Q: What chemical problem does this site on the DUF4376 domain-containing protein pose?

A: It is a largely helical surface where methionines, valines and other nonpolar residues lie beside charged ones. A binder must cover the greasy parts without stranding a charge or crowding the helices. The structures here are predictions, and each change in binding is a model's rating of them, not a measurement.

Q: The target sequence is MPSLSKHDPLAIMPATAENITKVADVMQSMLITSKGSLRYTAEDERRMNAILRTLTPGDSTSTTAWKMADNSFVTLTFEELRDLMTEADSLAGPRIVSVFSRAQMLKGKLEAGERVTMRDIASEAWS

The starting binder, a nanobody, is QVQLQESGGGLVQPGGSLRLSCAASGTLSLIGELGWYRQAPGKERELVASILPANITAYAESVEGRFTISRDNVKNTLYLQMNSLKPEDTAMYYCRDEKSGSWGQGTQVTVSS

This is the structural model for those sequences.
């Protein structure tokens, strides 16, 4: 990651524990999948399961469109949706743990009187 | 890539208000950073306001309490509400999608008595 210039305003703007918690709640559901960035909450899982039941296995013309985290749409067959859900399930646990661990580390810095900034909680910081 | 178009600039008296809009022709990311920048003549372009995931906002000290950044993901639009405008706020204002690095063309805000 390239160094930020000394003129990065986010690097000098303080973040609060509330800011950390709110961003972490959003980022823990954002998975990097083979189809792109996917929001995968419990509600998204329920909707995907419901849609899967409407698709015909083995029929390449039986498809659905799913909105990805970047608001783009991917067109998925039964098998592609099933495979995406399987991938998301395998990624979800580790993602939750990773985001929670970072959020706790950042809050610990605040409790110790150390600086936490808006740059520390920007979307790229949670990779 | 995202194409961005600012609007809402104009001439306003000190103490007045303006609302800038930034319409996107592509998809604005649900998790991406979006920002408003400004550039006064002879000065470097500076970040004025940024919106982060979970709609967490950050502001330059010179505008905090007076400016409010927001976005509408349904309309694919970023806003900057500017209140209590001062002559020092005179500048060309730009929106930016930080992930793509795309800039708008800018909208002029002039605060003059």
């Amino acid at each position: 990651m390239p160094s930020l210039s000394k003129h990065d305003p986010l690097a000098i703007m303080p973040a609060t524990a509330e800011n950390i918690t709110k961003v972490a709640d959003v980022m823990q559901s954002m998975l990097i999948t083979s189809k792109g960035s996917l929001r995968y909450t419990a509600e998204d899982e329920r909707r995907m399961n419901a849609i899967l039941r409407t698709l015909t296995p083995g029929d390449s013309t039986s498809t659905t469109a799913w909105k990805m985290a970047d608001n783009s749409f991917v067109t998925l067959t039964f098998e592609e949706l099933r495979d995406l859900m399987t991938e998301a399930d395998s990624l979800a646990g580790p993602r939750i743990v990773s985001v929670f661990s970072r959020a706790q580390m950042l809050k610990g810095k605040l409790e110790a009187g150390e600086r936490v900034t808006m740059r520390d909680i920007a979307s790229e910081a949670w990779s | 890539q995202v194409q961005l178009q600012e609007s809402g600039g104009g001439l306003v008296q000190p103490g007045g208000s303006l609302r800038l809009s930034c319409a996107a022709s592509g998809t604005l990311s649900l998790i991406g950073e979006l920002g408003w920048y400004r550039q006064a003549p002879g000065k470097e372009r500076e970040l004025v306001a940024s919106i982060l995931p979970a709609n967490i906002t950050a502001y330059a000290e010179s505008v905090e309490g007076r400016f409010t950044i927001s976005r509408d993901n349904v309309k694919n639009t970023l806003y900057l509400q500017m209140n209590s405008l001062k002559p020092e706020d005179t500048a060309m204002y730009y929106c930016r999608d930080e992930k793509s690095g795309s800039w708008g063309q800018g909208t002029q805000v002039t605060v003059s008595s």

Numbering is sequential along each chain, without an antibody scheme, and each mutant is made from the baseline, the best design so far. In CDR1, binder E33 forms a salt bridge with target R119 and rests on A122. What does E33K do?

A: It brings a large predicted loss, with no reliable pose. Lysine probably replaces attraction to R119 with repulsion.

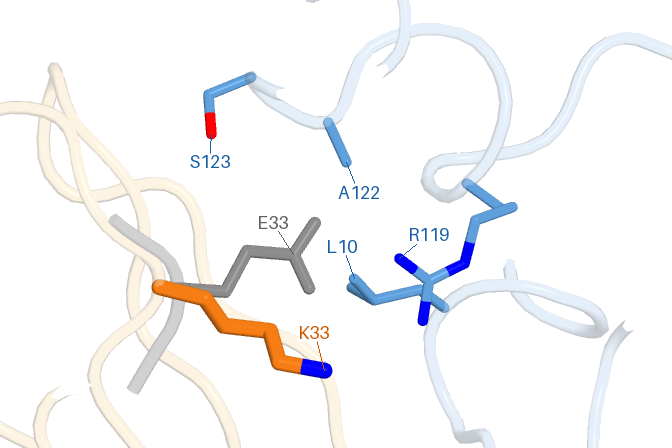
E33K near target R119 and A122, with the old side chain gray, the new one orange and target residues blue. These views use one predicted model apiece and draw its polar contacts as dashes; the discussion ignores those that don't recur across predictions.

Q: What about E33P, replacing that same salt-bridging glutamate?

A: This mutant is superior by the score and becomes the baseline. P33 sits against target L10, while binder E98 in CDR3 takes over the bridge to R119. Binder T27 gains a hydrogen bond to the target's D70 backbone, and binder I31 packs against target S123. Proline seems to add nonpolar contact while leaving the arginine a partner.

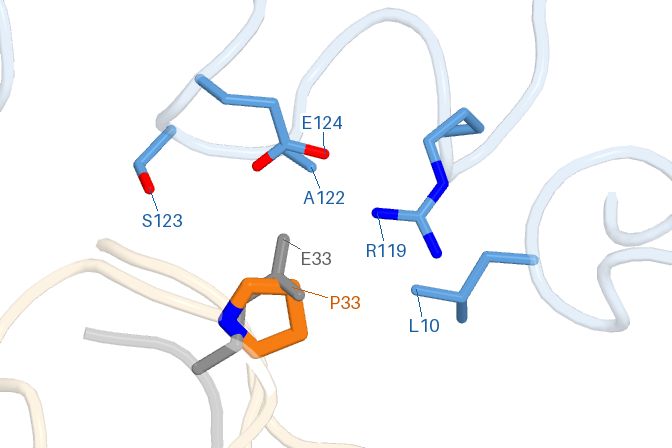
E33P with target L10, R119 and A122.

Q: Besides that hydrogen bond, T27 in CDR1 lies against target D70 and N71. How does T27Y fare?

A: The predicted loss is large. Tyrosine keeps both neighbors and reaches target S72, but the hydrogen bond disappears, as does binder E98's salt bridge. The extra surface apparently cannot repay those polar contacts.

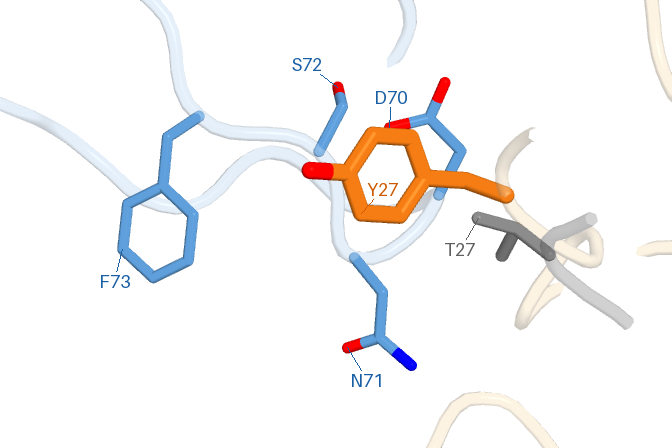
T27Y with target D70, N71 and S72.

Q: Binder G32 in CDR1 only grazes target S123. And G32R?

A: It is far inferior by the score, and no convincing complex emerges. Arginine may not fit, or the loop may need glycine's backbone freedom.

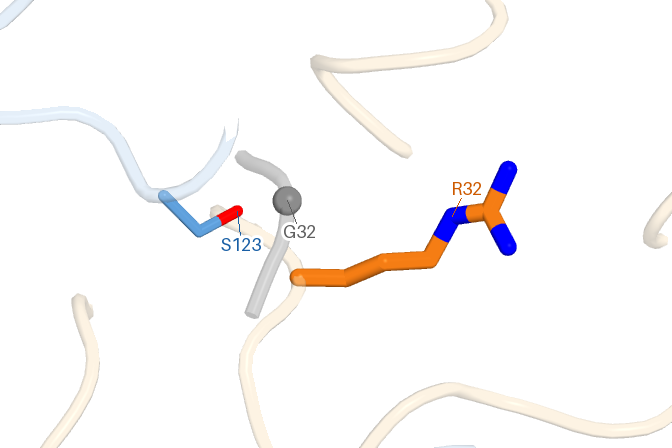
G32R beside target S123.

Q: P33 rests on target L10. What happens with P33Y?

A: A large predicted loss follows, without a dependable pose. The aromatic ring is probably too big for this spot.

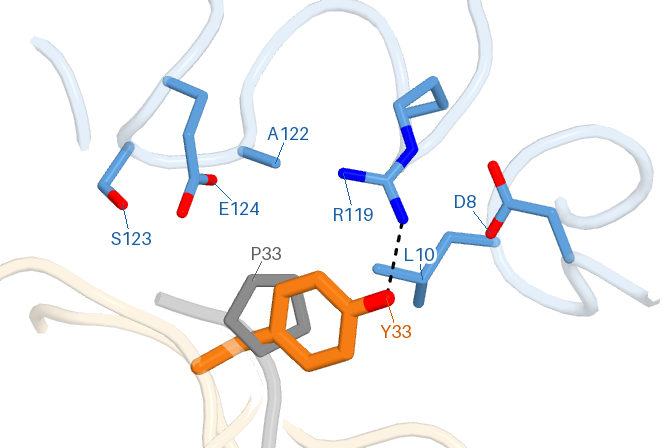
P33Y with target L10, R119 and A122.

Q: Binder L30 in CDR1 contacts target A69, and P33 contacts L10. What of L30I with P33E?

A: By the score, the pair is far inferior. I30 keeps A69. E33 touches L10 and A122 and bridges to R119, but lies near the target's negative E124, and binder E98 loses its bridge. This agrees with the earlier preference for proline, though L30I may contribute.

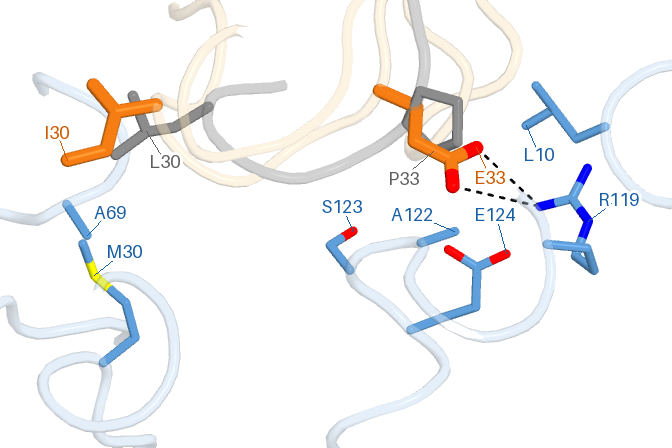
L30I and P33E with target A69, L10, R119 and E124.

Q: In CDR2, P53 nestles against target V23 and M27. How does P53M compare?

A: It gives a large predicted loss. Methionine retains only V23, and the pose shifts, costing binder L30 its contact with A69 and binder I31 its backbone hydrogen bond to target S123. The longer side chain likely pushes the binder out of place.

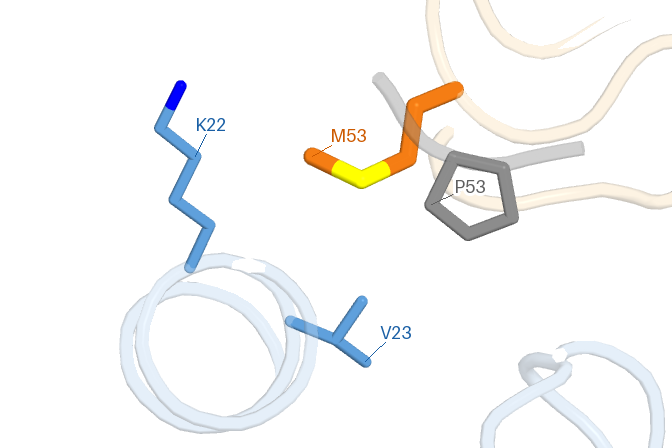
P53M near target K22 and V23, with the old binder laid onto the new pose.

Q: A58 in CDR2 touches target M118, and R96 in CDR3 brushes target L4. What do A58K and R96P do together?

A: They are far inferior by the score. K58 reaches target M13 as well as M118, while P96 has no consistent contact. Binder L52 loses target I121, binder I56 loses target V23, and T27's hydrogen bond goes. A charge among methionines or a proline distorting CDR3 could be responsible.

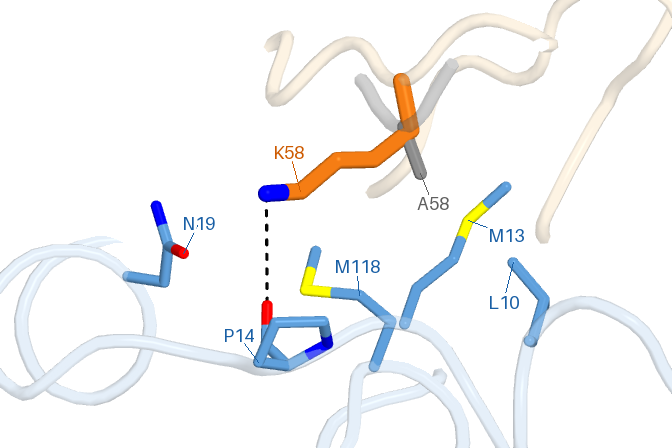
A58K with target M13 and M118.

Q: Y59 in CDR2 makes slight contact with target M13. What about Y59F?

A: The score is essentially unchanged, and the baseline stays. Phenylalanine skims M13 just as lightly, so the hydroxyl appears to matter little.

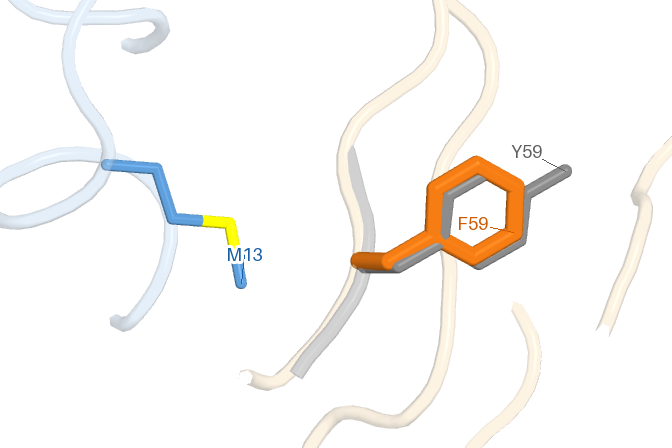
Y59F beside target M13.

Q: Back at P53, against target V23 and M27, what does P53Y do?

A: The result is a large predicted loss and no trustworthy pose. As with methionine, bulk is the likely problem.

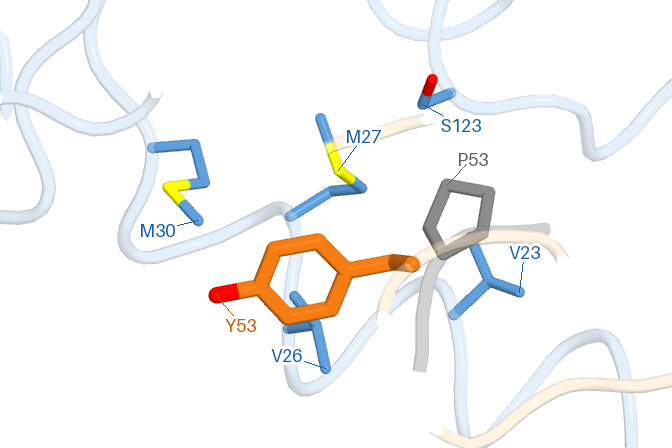
P53Y with target V23, V26, M27 and M30.

Q: Suppose P53Y comes with Y59V, replacing the tyrosine that grazes target M13?

A: That is inferior to the baseline by the score, though less severely. Y53 moves from V23 and M27 to target V26 and M30, and V59 still grazes M13. Binder framework residues Y37 and E44 gain contacts, but T27 loses target D70 and I31 loses M27. The ring seems to fit only at CDR1's expense. The contacts do not explain why Y59V softens the loss.

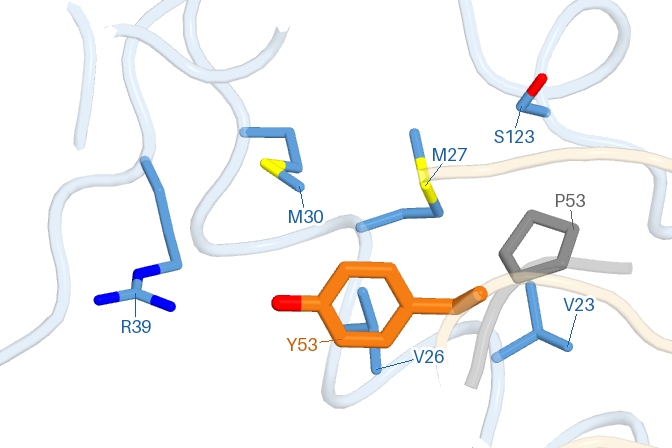
P53Y with target V23, V26, M27 and M30.

Q: L52 in CDR2 lies on target M118, I121 and A122. How does L52N do?

A: It is far inferior by the score, with no credible pose. A polar amide is presumably a poor match for three nonpolar neighbors.

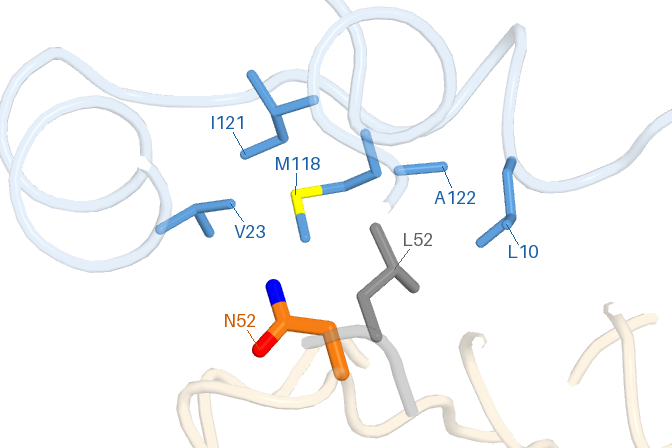
L52N with target M118, I121 and A122.

Q: A54 in CDR2 sits against target K22. And A54I?

A: The model gives a large predicted loss and cannot place the binder confidently. Branched isoleucine probably needs more room than the helix allows.

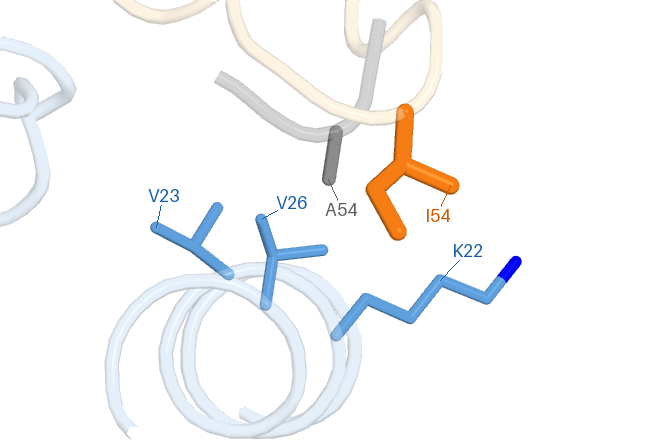
A54I with target K22, V23 and V26.

Q: What does P53A make of proline's place against target V23 and M27?

A: It yields a predicted gain and becomes the baseline. Alanine only lightly touches target V23, V26 and M27, and binder I31 loses its backbone hydrogen bond to S123. The contacts therefore do not explain the gain, though a small residue may let the loop settle with less strain.

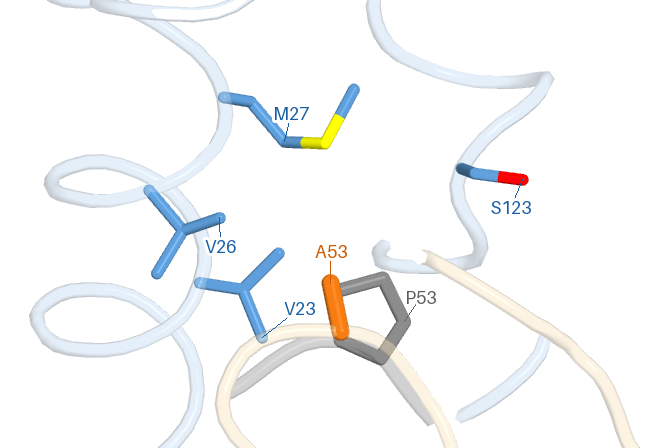
P53A with target V23, V26 and M27.

Q: P33 rests on target L10, which S50 in CDR2 just brushes. What about P33L with S50N?

A: Together they cause a large predicted loss, leaving no reliable pose. Both enlarge side chains near L10, so crowding is plausible, but neither can be singled out.

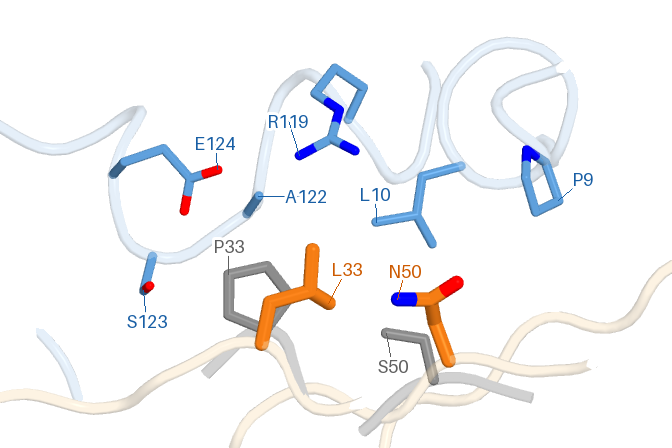
P33L and S50N with target P9, L10 and R119.

Q: I31 in CDR1 contacts target M27, M30 and S123, while T57 in CDR2 grazes M118. How do I31L and T57K fare?

A: The mutant is superior by the score, and both mutations enter the baseline. L31 keeps the same three partners, and K57 still hardly meets M118. Leucine may fit the methionines better, but the contacts neither explain the gain nor show which mutation supplies it.

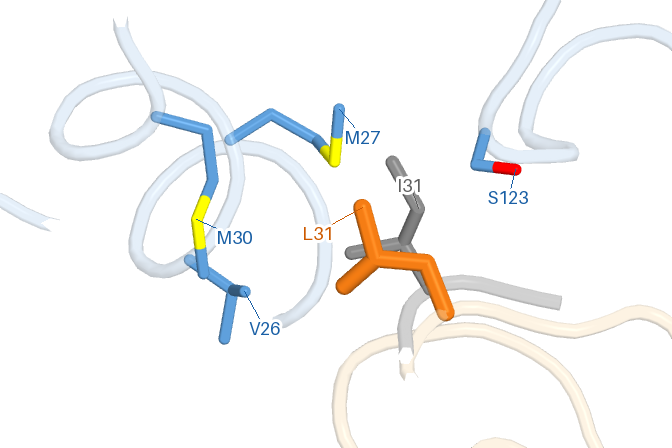
I31L with target M27, M30 and S123.

Q: A54 now touches target K22, V23 and V26. What does A54E do?

A: It is far inferior by the score. Glutamate keeps only V26 and makes no salt bridge with K22, while binder I56 loses target N19 and M118. As with isoleucine, size is the likely trouble, perhaps compounded by charge beside the valines.

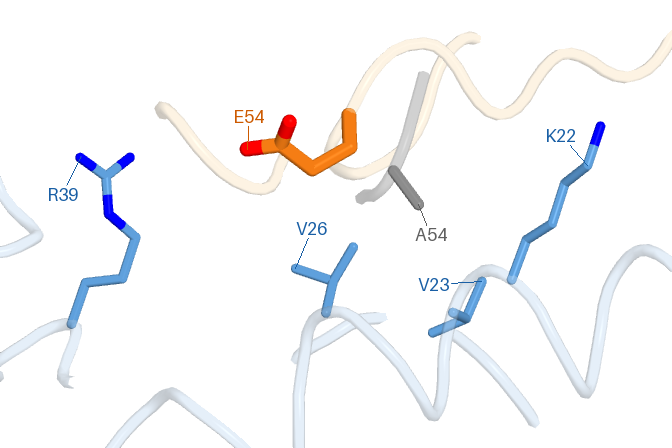
A54E with target K22, V23 and V26.

Q: Which design is best overall?

A: The one carrying I31L, E33P, P53A and T57K, which is far superior to the start by the score and has a confidently predicted interface. Its sequence is QVQLQESGGGLVQPGGSLRLSCAASGTLSLLGPLGWYRQAPGKERELVASILAANIKAYAESVEGRFTISRDNVKNTLYLQMNSLKPEDTAMYYCRDEKSGSWGQGTQVTVSS

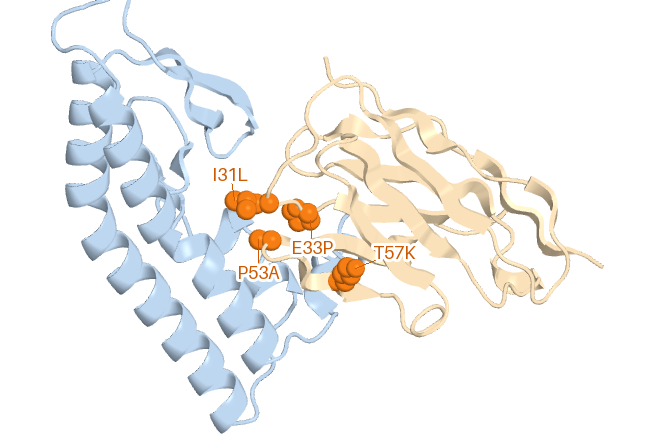
The final complex, with the target pale blue, the binder pale orange and side chains that differ from the start as orange spheres.

Q: What does this target want from a binder?

A: The predictions favor nonpolar side chains of modest size. Binder L31 covers target M27 and M30, L52 covers M118 and A122, and I56 spans N19, K22, V23 and M118. Binder P33 and framework L47 meet target L10, while A58 adds to the contact with M118.

Polar contacts complete the fit. Binder E98 pairs with target R119, G32's backbone hydrogen-bonds to target S123, and T27 lies against target N71.

The predictions also favor keeping binder positions 32, 33, 53 and 54 compact, with glycine, proline, alanine and alanine respectively. Avoid bulk there, a positive charge at 33, a polar residue at 52 and an aromatic ring at 27.